The starting design is a 120-residue nanobody with no reliably predicted way of sitting on its target, a bacterial DUF1905 domain-containing protein.

Starting nanobody: QLQLVETGGGLVKPGGSLRLSCVVSGFTFDFFLSAWVRQAPGKELEWVSDIFLITSGIYYADSVKGRFTISTDNAKNTLYLQMSSLKPEDTAVYYCARMSLDDEDDGEYWGQGTQVTVSS

Target: MRFEFTAPLWEWSARAEWFFVTVPDEASADIREIPRPPRGFGSVRVSVRVGGSSWTTSIFPDSTVGCYVLPIKKAVRVAEGLAEGGEVAVSLTVLDL

Folding the sequences together gives this model.
């Protein structure tokens, strides 16, 4: 299962240098509906590509809005020249199905 | 060796109250998502409540709204669940789950669980 979207990069106001993108509503809904073994916390393992960077991580549910958030590591932000408020084109593949 | 440890469970009569605590053992992390998850005998896990610290958003399952309150202390190292007006259907093992992030990896941490039994 592969998802492509563009979303703005944002920094968590309470902790400097923690950056995320929000997985859009439609992609988040589709990811939530993928049949998979029950997992206790609801995080989803994913493979991510942004520009020339690829890595594996988890996306985490924000239950208040029904969307997942994707952490963007410093090494990726530096390598891809990402800045807060900038649009990030994301290719995301769900793992461990 | 970071561990989450739940305390405050026990046996209580219907209508009673309990306060669950989740403390960090080892060195401290900052967490961006914290949750209470329960499993009743023979049932699947149920997401009871969470706090998404980034937005200060709080979620409660419909089955506990108005009766349970999730909170953290000022240091964000202790997570609480205040449970009031307890019912037999609240009988379960309650787990603390918390998420942290650093520059090298993300982290999902779970406690061992604490038993809550609501019975006459």
């Amino acid at each position: 299962m592969r998802f492509e979207f563009t979303a703005p990069l944002w920094e968590w106001s309470a902790r400097a240098e923690w950056f995320f993108v929000t997985v859009p509503d439609e992609a988040s809904a589709d990811i939530r509906e993928i049949p998979r073994p029950p997992r206790g916390f609801g995080s989803v393992r994913v493979s991510v590509r942004v520009g020339g960077s690829s890595w594996t991580t988890s996306i985490f549910p924000d239950s208040t809005v029904g969307c997942y958030v994707l952490p963007i590591k410093k090494a990726v932000r530096v390598a891809e020249g990402l800045a807060e408020g900038g649009e990030v084109a994301v290719s995301l593949t769900v793992l461990d199905l | 060796q970071l561990q989450l440890v739940e305390t405050g469970g026990g046996l209580v009569k219907p209508g009673g109250s309990l306060r669950l605590s989740c403390v960090v053992s080892g060195f401290t992390f900052d967490f961006f998502l914290s949750a209470w998850v329960r499993q009743a005998p023979g049932k699947e896990l149920e997401w009871v409540s969470d706090i998404f610290l980034i937005t200060s958003g709080i979620y409660y399952a419909d089955s506990v709204k108005g009766r349970f309150t999730i909170s953290t202390d000022n240091a964000k190292n202790t997570l609480y669940l205040q449970m009031s007006s307890l019912k037999p259907e609240d009988t379960a093992v309650y787990y603390c789950a918390r998420m942290s992030l650093d520059d090298e990896d993300d982290g999902e941490y779970w406690g061992q669980g604490t038993q809550v039994t609501v019975s006459s």

All structures and effects on binding here are computed from a predicted interface, not measured. Numbering runs sequentially along each chain, with no antibody scheme, and residues are the nanobody's unless assigned to the target.

The first candidate, L33M+T55S, is predicted to perform better against the target than the start. A defined pose appears: M33 in CDR1 lies against the target's F41 and F60, while S55 in CDR2 hydrogen-bonds to target D62 and T64. Flexible methionine suits aromatic rings and serine suits a polar edge, though either mutation could be responsible. Both are kept.

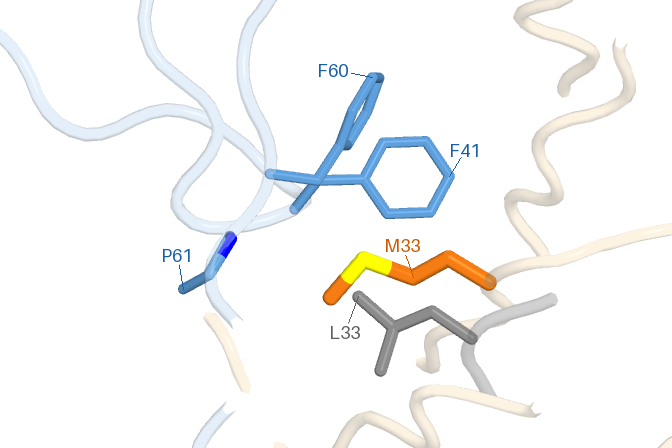
L33M beside target F41, F60 and P61, with the old side chain gray, the new one orange and target residues blue. Each close-up shows one of several predicted models, with close polar atoms joined by dashes; the text counts only contacts that most of the models share.

With D30P+D106E, predicted affinity is higher than for the best design so far. P30 in CDR1 gives up the aspartate's salt bridge to target R15 but still rests on target R15 and W18. In CDR3, D106 only grazed the surface, whereas E106 forms a salt bridge with target R45, hydrogen-bonds to target T57 and the S58 backbone, and touches target F60. The extra methylene plausibly supplies the missing reach. Both mutations carry forward.

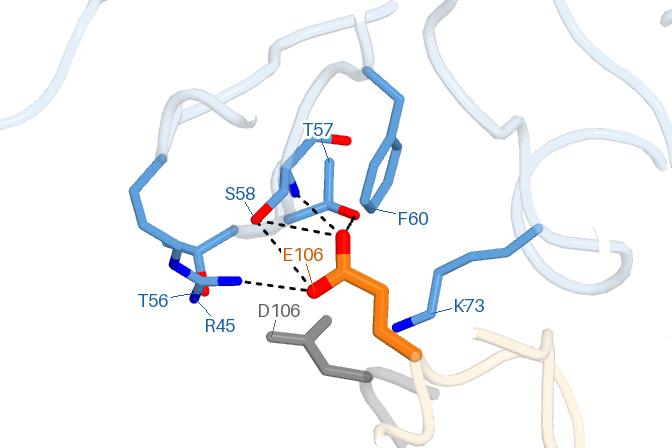
D106E among target R45, T57, S58, F60 and K73.

After F52L, modelled binding is worse than that of the best design so far. The CDR2 phenylalanine spans target D62 and V69, while leucine reaches only D62, and S55 loses its hydrogen bond to target T64. The ring probably fills space that leucine cannot, and F52 stays.

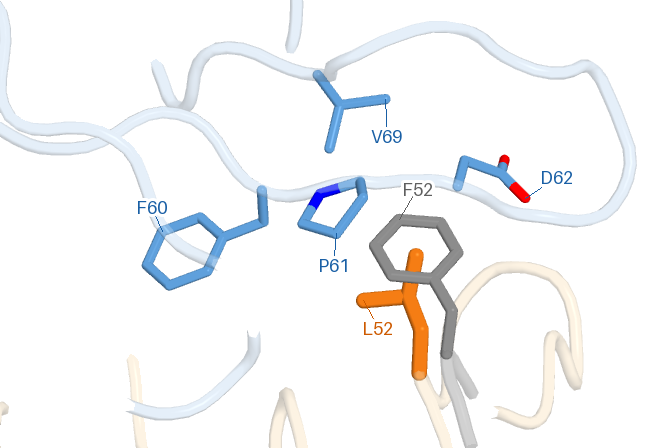
F52L near target F60, P61, D62 and V69.

The computed effect of G57S+M99L+L101Y is unfavorable. In CDR2, S57 hydrogen-bonds to target D62 and T64 where glycine hardly made contact, but S55 lets go of that threonine. In CDR3, L99 keeps methionine's partners, while Y101 gains a backbone hydrogen bond to target W18 and loses target F20. The cost cannot be apportioned here, and the set is dropped.

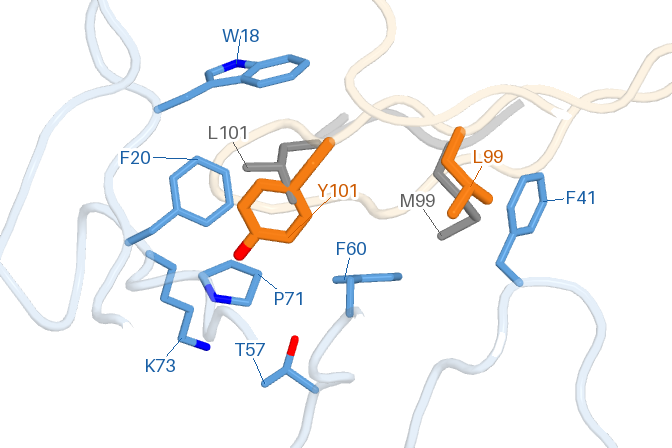
L101Y and M99L with target W18, F20, F41, F60 and P71.

M99L alone is predicted to perform on par with the best design so far. Either hydrophobic side chain covers target F41 and F60, which suggests that the previous loss came from the other mutations. M99 is retained.

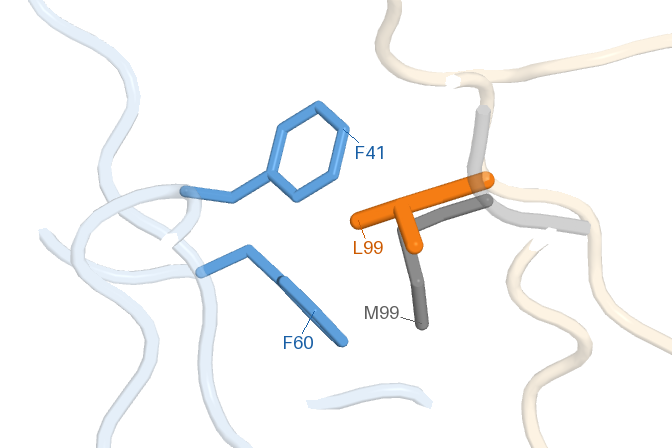
M99L against target F41 and F60.

For I58T, expected affinity is higher. This CDR2 residue hydrogen-bonds to target S63 through its backbone both before and after. Elsewhere, E104 loses a hydrogen bond to the target's K74 backbone and D105 a salt bridge to target K73, so the contacts do not explain the gain. T58 joins the design.

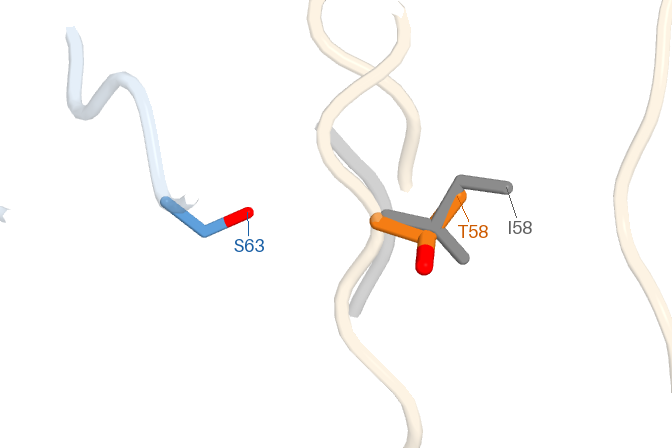
I58T next to target S63.

Predicted binding after G57R+E104T is far worse than that of the best design so far. Arginine presses on target D62 and T64 where glycine took almost no room, and neighboring S55 and T58 lose their hydrogen bonds to target T64 and S63. Crowding is a reasonable guess, but T104 in CDR3 also forfeits the glutamate's bond to the target's A75 backbone. Neither is kept.

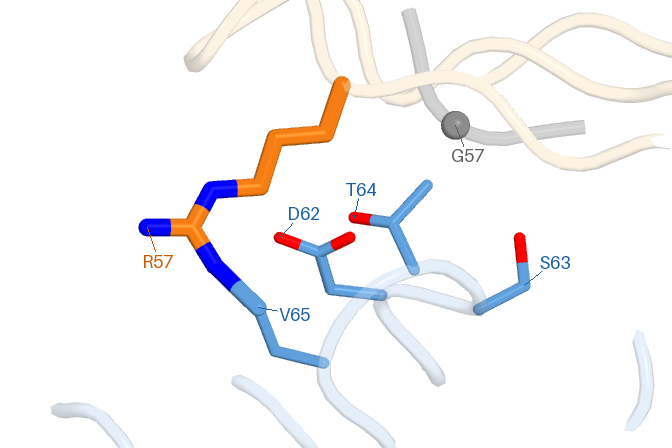
G57R alongside target D62, S63, T64 and V65.

M99L, now on the design carrying T58, has a neutral computed effect. Leucine again takes over methionine's packing against target F41 and F60, with small rearrangements around target T64. The best design so far is unchanged.

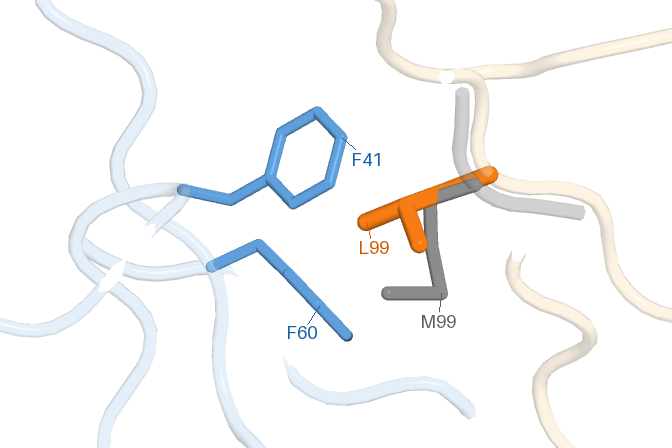
M99L with the rings of target F41 and F60.

The F32L+M99L+D105S candidate is predicted to outperform the best design so far. L32 in CDR1 keeps the phenylalanine's contacts with target W18 and F60 and adds target F20. L101 now also meets target F60, and framework W47 lies against target R39. Position 105 in CDR3 has no lasting contact either way. Since M99L was neutral alone, a better fit of L32 among the rings is plausible, although removing the charge at 105 may matter too. All three are adopted.

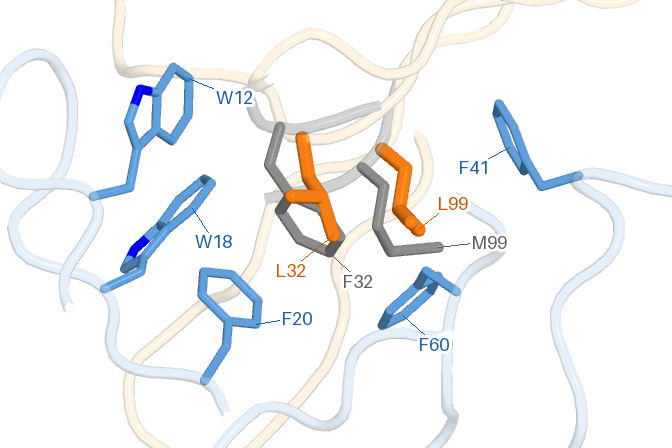
F32L and M99L among target W12, W18, F20, F41 and F60.

With L101Y alone, modelled affinity is far lower. Leucine nestles among target W18, F20, F60 and P71. Tyrosine holds the others but loses F20, and W47 no longer packs against target R39. The site appears to prefer a compact, branched hydrocarbon to a long ring with a polar tip, and L101 stays.

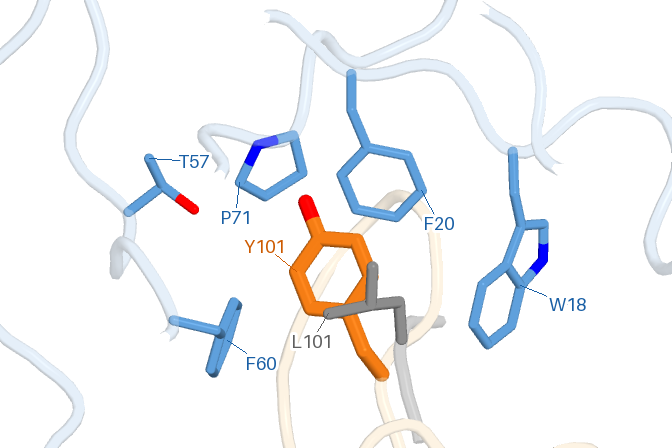
L101Y amid target W18, F20, T57, F60 and P71.

After P30Y+G57N, binding is expected to be much worse than that of the best design so far. Tyrosine keeps target R15 and W18 but loses proline's contact with target A16. N57, unlike glycine, hydrogen-bonds to target T64, while S55 stops doing so, and the salt bridge from E106 to target R45 breaks. New contacts from D102 to target R15 and W18 apparently do not compensate. Both mutations are discarded, their shares of the loss unknown.

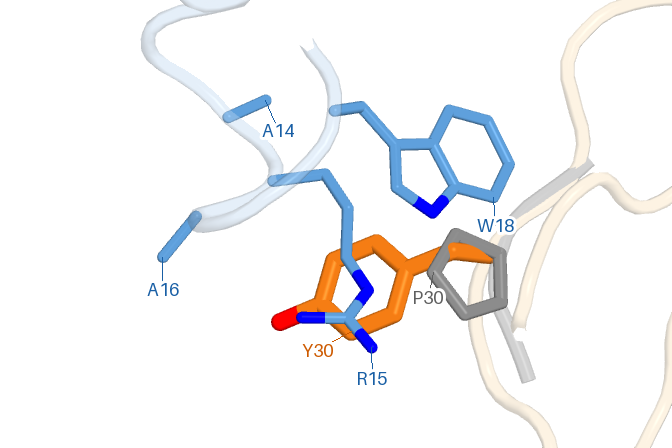
P30Y beside target A14, R15, A16 and W18.

G57S+L101Y is computed to be strongly unfavorable. Serine adds hydrogen bonds to target S63, while tyrosine trades leucine's contacts with target F20 and F60 for target K73 and a hydrogen bond to target T57. E106 switches its salt bridge from target R45 to K73. Polar gains seem a poor exchange for packing on the aromatic patch, and the pair is dropped.

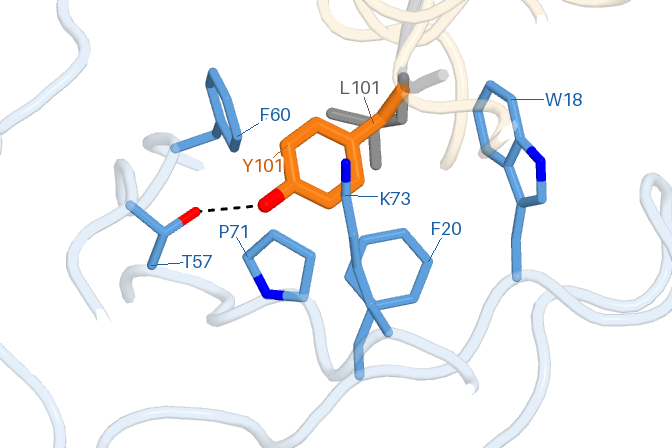
L101Y with target W18, F20, T57, F60, P71 and K73.

F52L+L101Y+E108V is predicted to perform worse than the best design so far. As before, L52 misses target V69 and Y101 misses target F20, which probably accounts for the result. V108 in CDR3 touches target F41 just as glutamate did. None is carried forward.

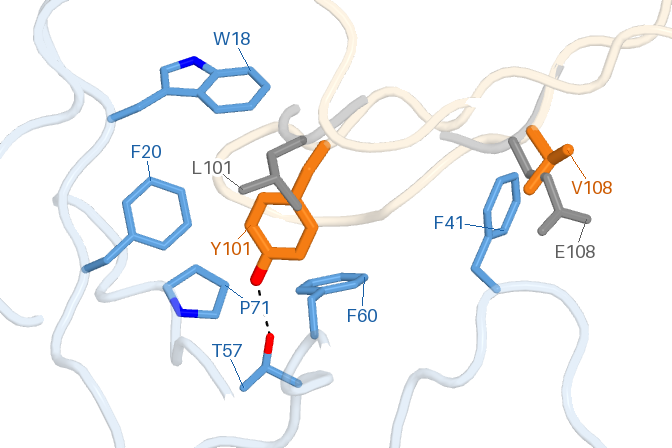
L101Y and E108V near target W18, F20, F41, F60 and P71.

For G57S+E108V, predicted affinity is about the same as for the best design so far. Serine adds a hydrogen bond to the target's S63 backbone without costing S55 its bonds, and valine preserves the contact with target F41. F52 picks up target F60 while M33 loses target P61, perhaps an even trade. The design stays as it is.

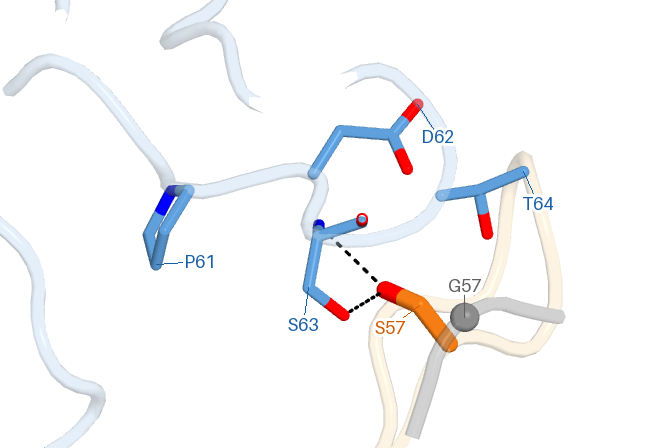
G57S beside target P61, D62, S63 and T64.

Modelled binding after F52L+G57S is worse. Serine hydrogen-bonds to target S63, which glycine only brushed, but leucine again falls short of target V69, and S55 loses its bond to target T64. This resembles F52L alone, and neither mutation is kept.

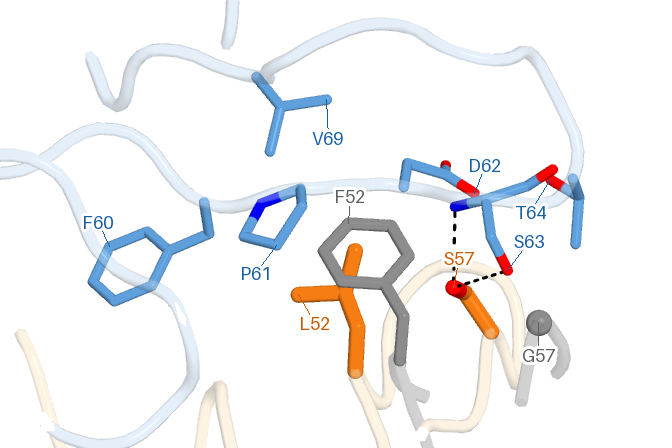
F52L and G57S with target F60, D62, S63, T64 and V69.

The computed effect of G57S+G107T is neutral. Position 107 in CDR3 makes no persistent contact as either residue. S57 gains hydrogen bonds to target S63 and E106 to target T57, while S55 loses its bond to target T64, so that loss is not always accompanied by a penalty. The pair is not adopted.

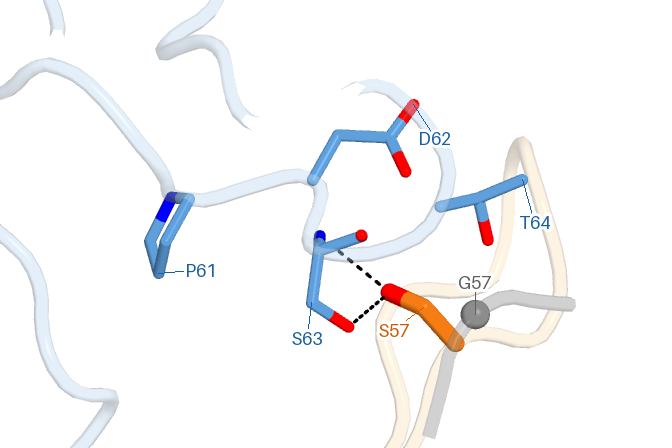
G57S facing target D62, S63 and T64.

G57S by itself is predicted to perform worse than the best design so far. Serine makes hydrogen bonds to target D62, S63 and T64 that glycine lacked, yet S55 loses its bond to target T64 and W47 its packing on target R39. The new bonds may merely displace existing ones, though the contacts do not clearly explain why serine is tolerated in some combinations. G57 stays.

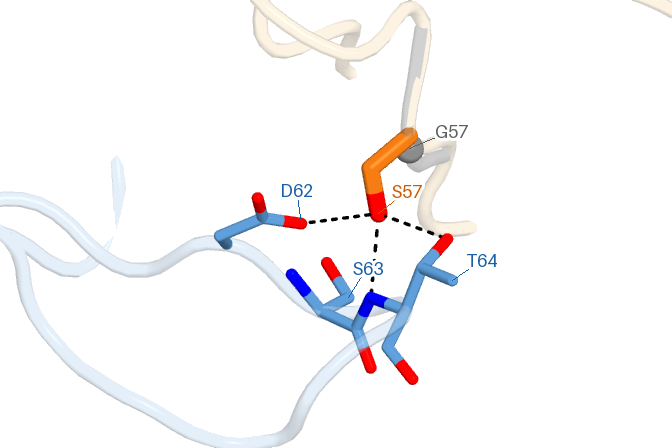
G57S alongside the target stretch from P61 to T64.

The best design overall carries D30P+F32L+L33M+T55S+I58T+M99L+D105S+D106E. It has a confidently modelled interface and is predicted to bind far better than the start.

Final nanobody: QLQLVETGGGLVKPGGSLRLSCVVSGFTFPFLMSAWVRQAPGKELEWVSDIFLISSGTYYADSVKGRFTISTDNAKNTLYLQMSSLKPEDTAVYYCARLSLDDESEGEYWGQGTQVTVSS

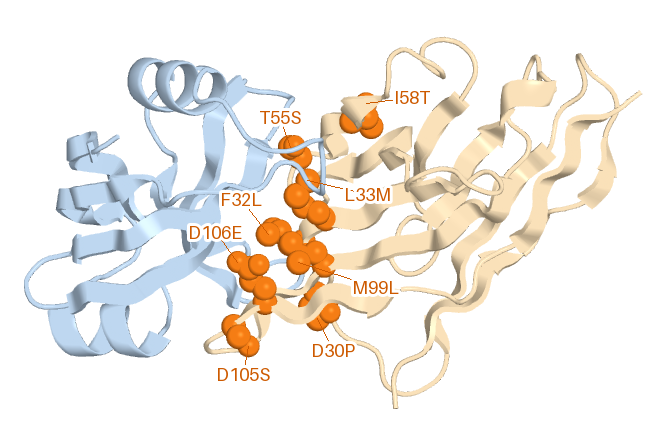
The final complex, with the target pale blue, the nanobody pale orange and side chains that differ from the start as orange spheres.

The predictions favor hydrophobic cover for the target's aromatic face. L32 and L101 meet target W18, F20 and F60, while M33 and L99 cover target F41 and F60, with methionine serving equally at 99. Around them, I54 lies on target W10, W12 and F20, P30 rests by target R15 and W18, and the ring of F52 reaches target V69.

At the rim, the favored design pairs acids with arginines, D50 with target R39 and the longer E106 with target R45. Small polar residues line target D62 to T64, with S55 bonding there and threonine preferred to isoleucine at 58. The predictions argue against tyrosine at 101, leucine at 52 and replacing glycine at 57, where serine never brings a gain and larger residues appear only in much poorer combinations. On this surface, extra hydrogen bonds do not by themselves mean better predicted binding.